# Mutating a minibinder against an archaeal radical SAM protein

The target is a radical SAM protein from a Euryarchaeota archaeon.

Target sequence: MKVVILDGYVDEPSNFGVPPYISPYPRYVAGAVRDAGHEWEYVTIDRVRAGHPVAGDLLVLISGPIVPGKYLRSLPISEKEIVHHASAFTGPRVFGGPLARFRYYDDSLIQPFDWVALRDLDAAVYDHLMTGEWTHRDKTMEEWDRWALLGADVVRDRTRFLPDAAD

Starting binder: GKSLDVDYAAVANMSPEEVEKLLQEKLDFFVEHVKKNGFDKEFAQRMFYNLDRVLNQLRHNPEGREIVRDYMDKFLEEIH

Structure prediction before any mutation:
């Protein structure tokens, strides 16, 4: 199975003159996917905006709420984009990140998804891959360490001033 | 404190008690801001973004993470 991890950003992946915040969501999801014995592809919303396809057997879409006045170069995925890409995807679809838990959005946002992760997204993805069921649970300390290790290589391109340059 | 701003570099080394103190200060500030100025969705987004970011600094502090999760639940109850 191939899991496409669409990073809609929790925060801008890079910005000038300030160390970027690197959200852990893609790393831990990639680690959980690998621990379940499956493959992943990591795709940023900027690469998708530039024409990269969202293709795989399972969609994991990650978003945070937009913080007004914060973003300089890379905007997080919009609610319209979330609905668009989730609706176009064939297969299971899970929505995660702080926007999923914050829930200040119209219910139509989550209609295309089979699951909305209100606890740990990586744990929900792992359980689905292993059992076919979705869960609301926290990862264990052992899972934390294991998935952080297994997913460490996922985010080589996120801290760029020049989107798409590495790909 | 006097704003929603958080020194995220400092959070990674906080004890659970220091985490709770920080979060209570930010929640109190948010509640006071809402009482004075009314509810503002954008201000609530900043608060919740900050809580999530604090949570993510605590990957080696499970007790601290549980405290943050409890405060995230409190915050969501407060805005509803």
């Amino acid at each position: 199975m191939k899991v496409v991890i669409l990073d809609g950003y929790v925060d801008e992946p890079s910005n000038f003159g300030v160390p970027p915040y690197i959200s852990p969501y893609p790393r831990y999801v990639a680690g959980a996917v690998r621990d379940a014995g499956h493959e992943w592809e990591y795709v940023t919303i900027d690469r998708v905006r530039a024409g990269h396809p969202v293709a795989g057997d399972l969609l994991v879409l990650i978003s945070g709420p937009i913080v007004p006045g914060k973003y300089l170069r890379s905007l997080p995925i919009s609610e319209k984009e979330i609905v668009h890409h989730a609706s176009a995807f064939t297969g299971p679809r899970v929505f995660g990140g702080p926007l999923a838990r914050f829930r200040y959005y119209d219910d139509s946002l989550i209609q295309p998804f089979d699951w909305v992760a209100l606890r740990d997204l990586d744990a929900a993805v792992y359980d689905h891959l292993m059992t076919g069921e979705w869960t609301h649970r926290d990862k264990t300390m052992e899972e934390w360490d294991r998935w952080a290790l297994l997913g460490a290589d996922v985010v080589r391109d996120r801290t760029r001033f020049l989107p798409d340059a590495a790909d | 404190g006097k704003s929603l701003d958080v020194d995220y570099a400092a959070v990674a080394n906080m004890s659970p008690e220091e985490v709770e103190k920080l979060l209570q200060e930010k929640l109190d500030f948010f509640v006071e801001h809402v009482k004075k100025n009314g509810f503002d969705k954008e201000f609530a987004q900043r608060m919740f973004y900050n809580l999530d970011r604090v949570l993510n600094q605590l990957r080696h502090n499970p007790e601290g993470r549980e405290i943050v999760r409890d405060y995230m639940d409190k915050f969501l109850e407060e805005i509803h």

All structures and binding effects here are computational predictions, not experimental measurements.

## Trial 1: Q to L at position 45, L to Y at position 55

How do these helix 3 mutations compare with the starting binder, our first reference?

Result: The modelled interface improves, making this the reference. L45 keeps glutamine's contacts with target P65 and F102. Y55 reaches target W144 and hydrogen-bonds to D120, where leucine had no steady partner. Either mutation could be responsible.

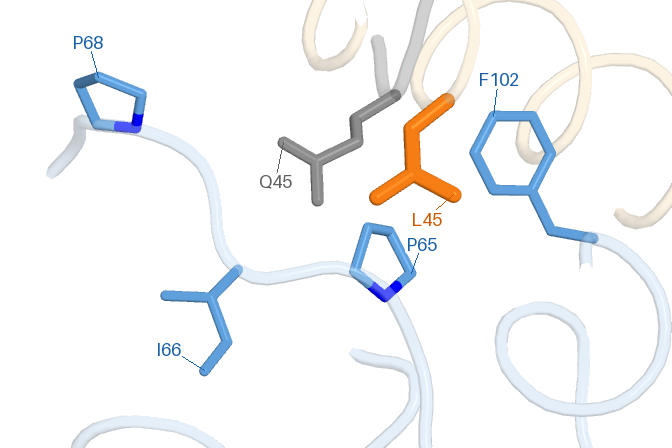
Q to L at position 45 near target P65 and F102, with the old side chain gray, the new orange and target residues blue. Here and below, any dashes link polar atoms that lie close in one sampled model; the text follows the consensus of the predictions, so the two can differ.

## Trial 2: L to P at position 76, E to P at position 77

What do two prolines do in helix 4?

Result: The modelled interface deteriorates, so the reference stays. Position 76 trades target F102 for Y104, while 77 still lacks a steady partner. Proline cannot donate a backbone hydrogen bond, so the pair probably distorts the helix.

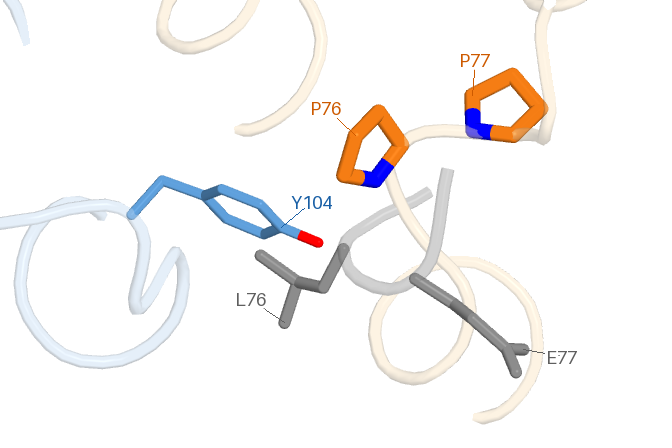
Both proline mutations near target Y104, with the old binder overlaid on the new pose.

## Trial 3: Y to S at position 49, I to R at position 79

What if helix 3 loses a ring and helix 4 gains a charge?

Result: The pair is dropped because the modelled interface deteriorates. S49 retains target P65 and P98 but loses V10, E12 and Y21. R79 hydrogen-bonds to target F102's backbone, yet may be repelled by nearby target R103.

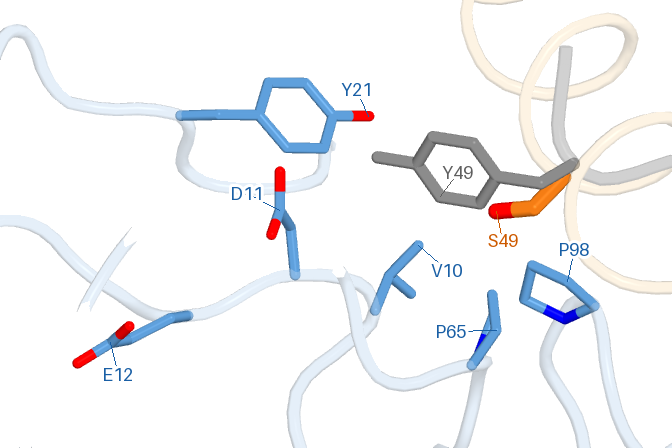
Y to S at position 49, with target V10, E12, Y21, P65 and P98.

## Trial 4: Y to K at position 49, R to W at position 65

How do lysine in helix 3 and tryptophan in helix 4 fare?

Result: The modelled interface deteriorates, and neither is kept. K49 preserves the hydrogen bond to target V10's backbone but packs only against P65. W65 adds target K139, T140 and M141 to W144, so wider contact does not guarantee improvement.

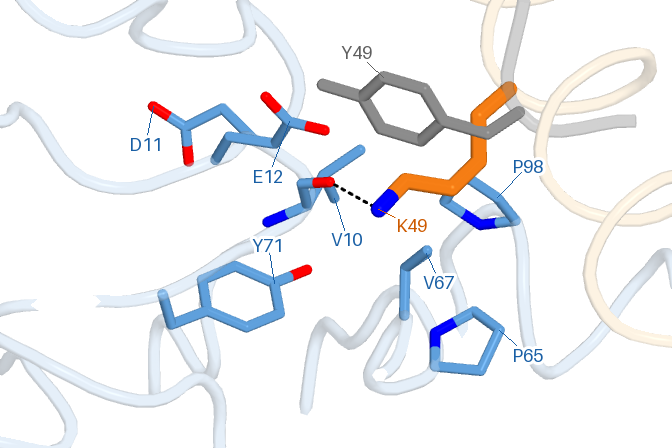
Y to K at position 49, with target V10, E12 and P65.

## Trial 5: K to A at position 41, R to M at position 53

What follows from removing two positive charges from helix 3?

Result: The modelled interface deteriorates sharply, leaving the reference unchanged. A41 loses lysine's hydrogen bond to target Y104's backbone. M53 gives up a salt bridge to target E12 and moves from Y21 to P24. Either change may contribute.

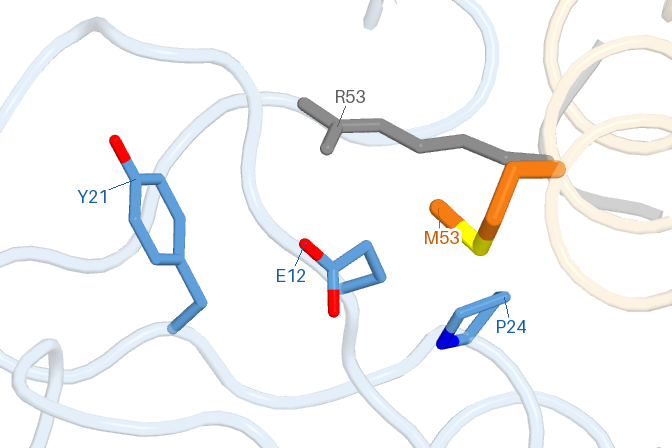
R to M at position 53, with target E12, Y21 and P24.

## Trial 6: Y to W at position 55, R to E at position 65

What about a larger ring in helix 3 and a reversed charge in helix 4?

Result: Both are discarded as the modelled interface deteriorates. W55 still touches target D120 and W144 but lacks tyrosine's hydrogen bond, a plausible cost. E65 keeps target W144 and adds M141.

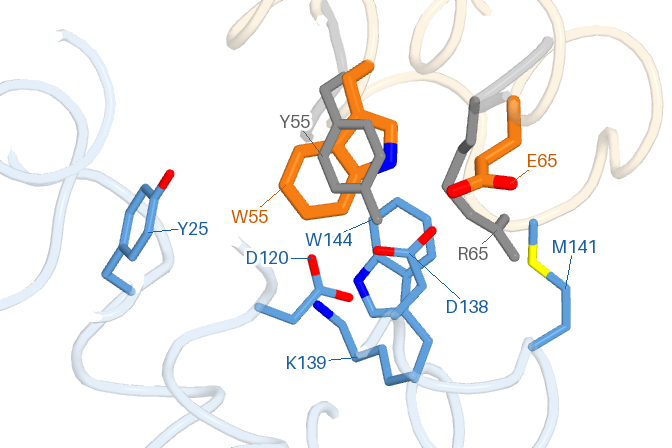
Y to W at position 55 and R to E at position 65, with target D120, M141 and W144.

## Trial 7: A to V at position 44, R to K at position 53

How do two conservative mutations in helix 3 play out?

Result: The modelled interface deteriorates greatly, and the reference stands. K53 keeps target Y21 but loses the E12 salt bridge despite remaining positive. V44 touches target Y104 instead of F102, and binder L45 also leaves F102, suggesting disturbed packing.

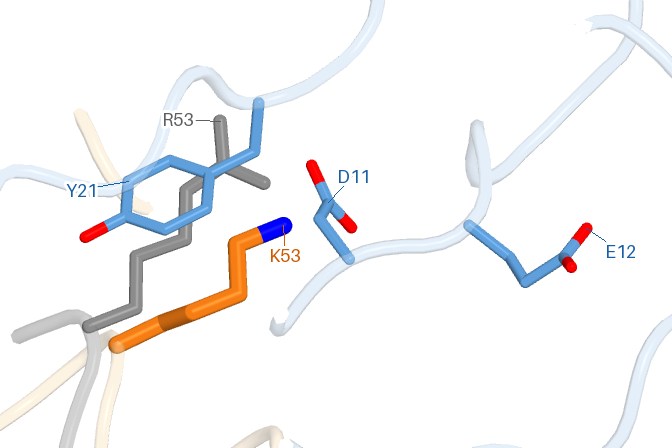
R to K at position 53, with target D11, E12 and Y21.

## Trial 8: Y to G at position 49, N to F at position 56

What happens when helix 3 loses one ring and gains another?

Result: The modelled interface improves, giving a new reference. G49 only grazes target P98, abandoning tyrosine's broad contacts. Where asparagine touched only target P24, F56 also meets Y25, Y28 and W144, and this aromatic packing may compensate. Binder R53 loses its salt bridge to target E12.

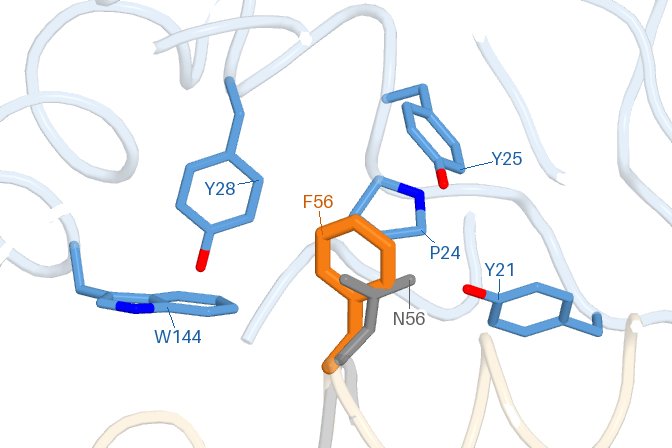
N to F at position 56, with target P24, Y25, Y28 and W144.

## Trial 9: F to I at position 48, R to V at position 65

How do branched hydrophobic residues suit helices 3 and 4?

Result: With a shift in pose, the modelled interface improves, and this becomes the reference. I48 keeps target P98 and F102, exchanging R101 for P65 and Y104. V65 retains target W144. Both plausibly suit these largely nonpolar partners, though their effects cannot be separated.

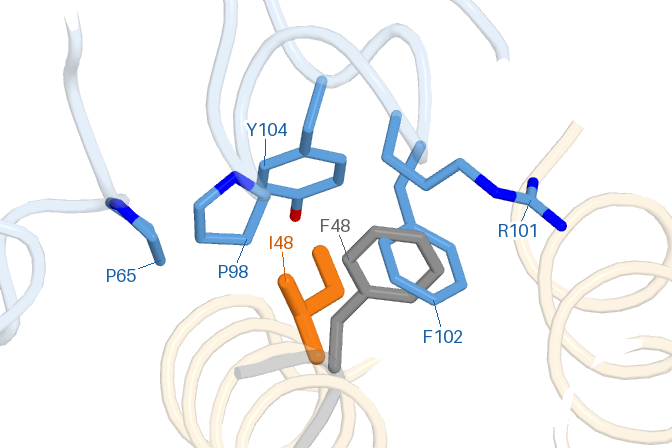
F to I at position 48, with target P65, P98, R101, F102 and Y104.

## Trial 10: R to W at position 53, R to Y at position 69

What if aromatics replace arginines in helices 3 and 4?

Result: The modelled interface deteriorates steeply, so both arginines stay. The pose shifts, and W53 touches target P24 instead of Y21. Y69 hydrogen-bonds to target R101 and D138 but cannot reproduce arginine's salt bridges to D120 and D138, a likely cost.

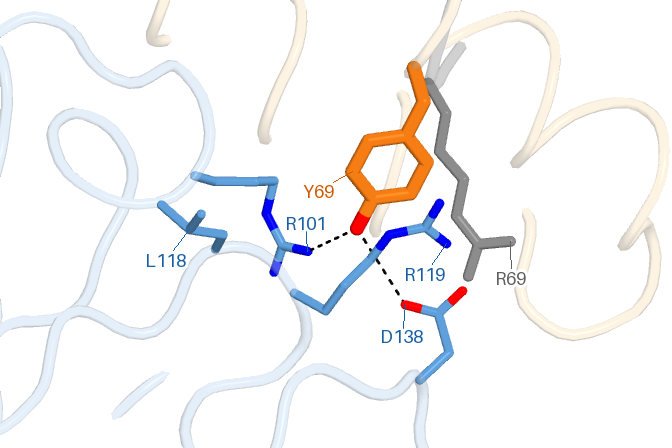
R to Y at position 69 near target R101, R119 and D138, with the old binder overlaid on the new pose.

## Trial 11: Y to D at position 55, F to I at position 56

What do smaller side chains do at these helix 3 neighbours?

Result: By a wide margin, the modelled interface deteriorates, and the reference holds. The pose moves, and I56 keeps target P24 and Y28 but loses Y25. D55 scarcely reaches target W144 and loses the hydrogen bond to D120, which may repel it.

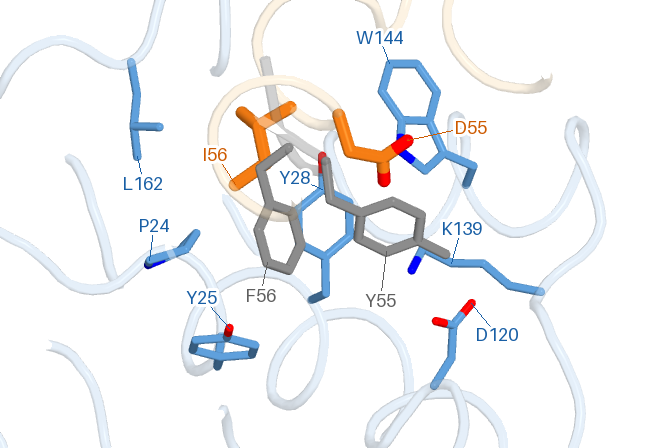
Y to D at position 55 and F to I at position 56, with target P24, Y25, Y28, D120 and W144.

## Trial 12: F to L at position 39, L to N at position 76

What comes of a smaller loop residue and a polar one in helix 4?

Result: The modelled interface is essentially unchanged, and the reference remains. L39 loses steady contact with target Y104, suggesting that this contact is dispensable. N76, like leucine, rests against target F102.

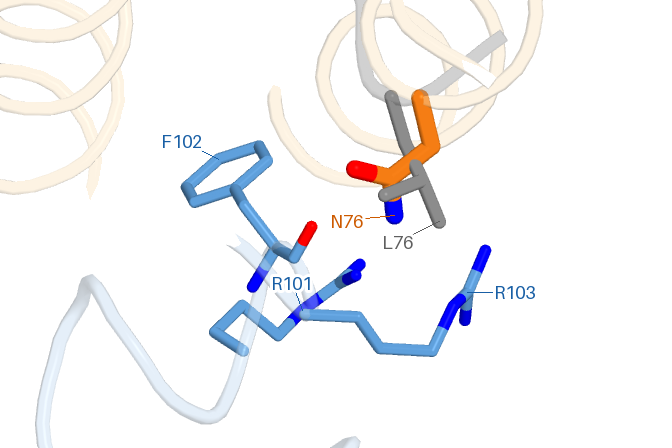
L to N at position 76, with target R101, F102 and R103.

## Trial 13: I to K at position 48, F to Q at position 56

How does helix 3 respond to a charge and an amide?

Result: The modelled interface deteriorates severely, and the pair is discarded. The pose is too uncertain to assign new contacts. Lysine may be poorly suited to isoleucine's hydrophobic site around target P98 and F102, but glutamine's share is unknown.

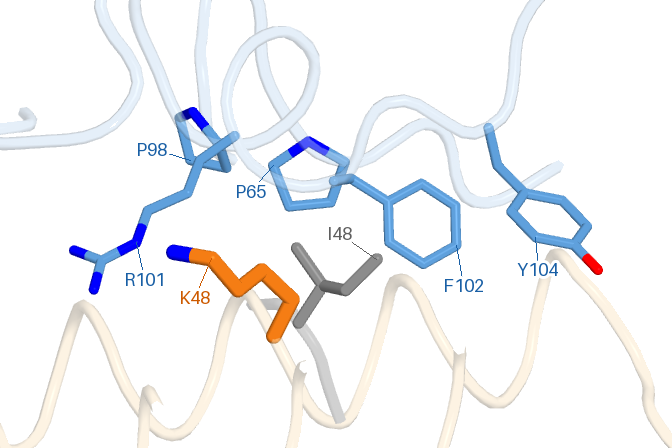
I to K at position 48, with target P65, P98, F102 and Y104.

## Trial 14: E to R at position 42, I to M at position 48

What do a charge reversal and a flexible hydrophobic residue bring to helix 3?

Result: Little changes in the modelled interface, so the reference is retained. Position 42 leaves target V67 and just brushes P68. M48 loses target P65 and P98 but keeps F102 and Y104, which may suffice.

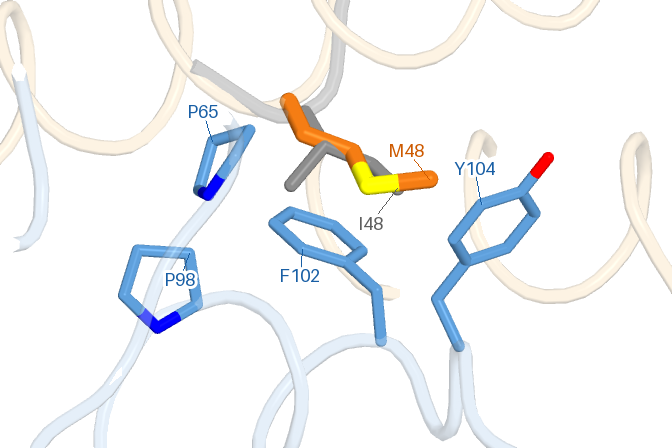
I to M at position 48, with target P65, P98, F102 and Y104.

## Trial 15: E to D at position 42, F to N at position 56

What if helix 3 takes a shorter acid and regains its asparagine?

Result: The modelled interface holds about level, and neither mutation is adopted. D42 touches target P68 instead of V67. N56 keeps target P24 but loses Y25 and Y28. A new salt bridge from binder R59 to target D145 may compensate, so F56 appears replaceable here.

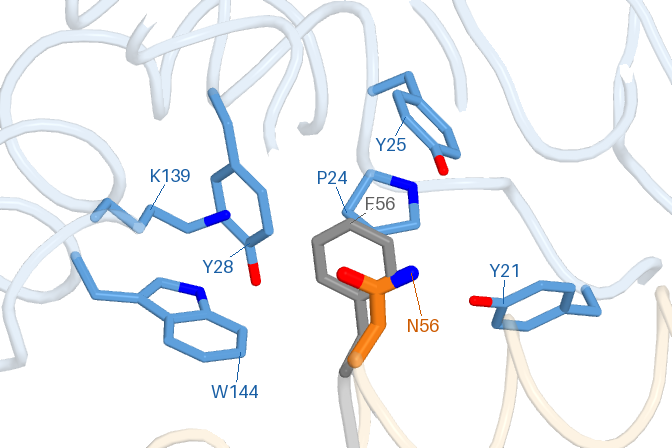
F to N at position 56, with target P24, Y25 and Y28.

## What the target wants from a binder

The best design comes from trial 9 and carries L45, I48, G49, Y55, F56 and V65. Its modelled interface improves greatly on the start and is predicted with confidence.

Final binder: GKSLDVDYAAVANMSPEEVEKLLQEKLDFFVEHVKKNGFDKEFALRMIGNLDRVYFQLRHNPEGVEIVRDYMDKFLEEIH

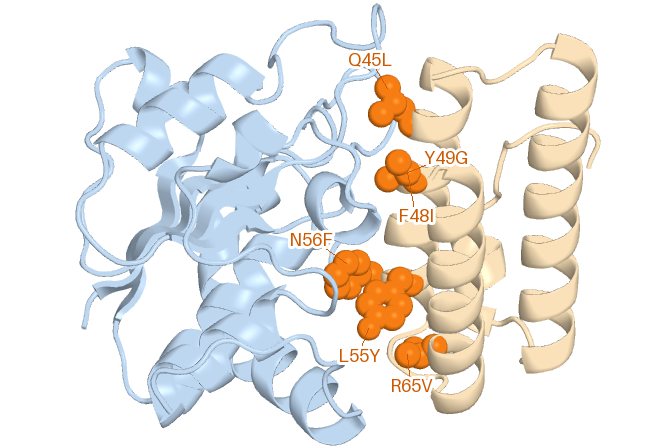
The final complex, with the target pale blue, the binder pale orange and mutated side chains as orange spheres.

Because mutations came in pairs, preferences at single positions are inferences. The predictions favor hydrophobic residues at binder positions 45 and 48, covering target P65, P98, F102 and Y104. Isoleucine or methionine serves at 48.

They also favor tyrosine at binder 55, bridging target D120 and W144, and a small hydrophobic residue at 65 against W144. Phenylalanine at binder 56 fits target P24, Y25 and Y28, although asparagine is tolerated alongside binder D42. Position 49 can be glycine when paired with F56.

Arginine is favored at binder 69, facing target D120 and D138, and at 53, beside target Y21. Every pair replacing R53 does much worse, though its salt bridge to target E12 is absent from the final design and cannot fully explain why.

The predictions argue against lysine at binder 48, aspartate or tryptophan at 55, and paired prolines in helix 4.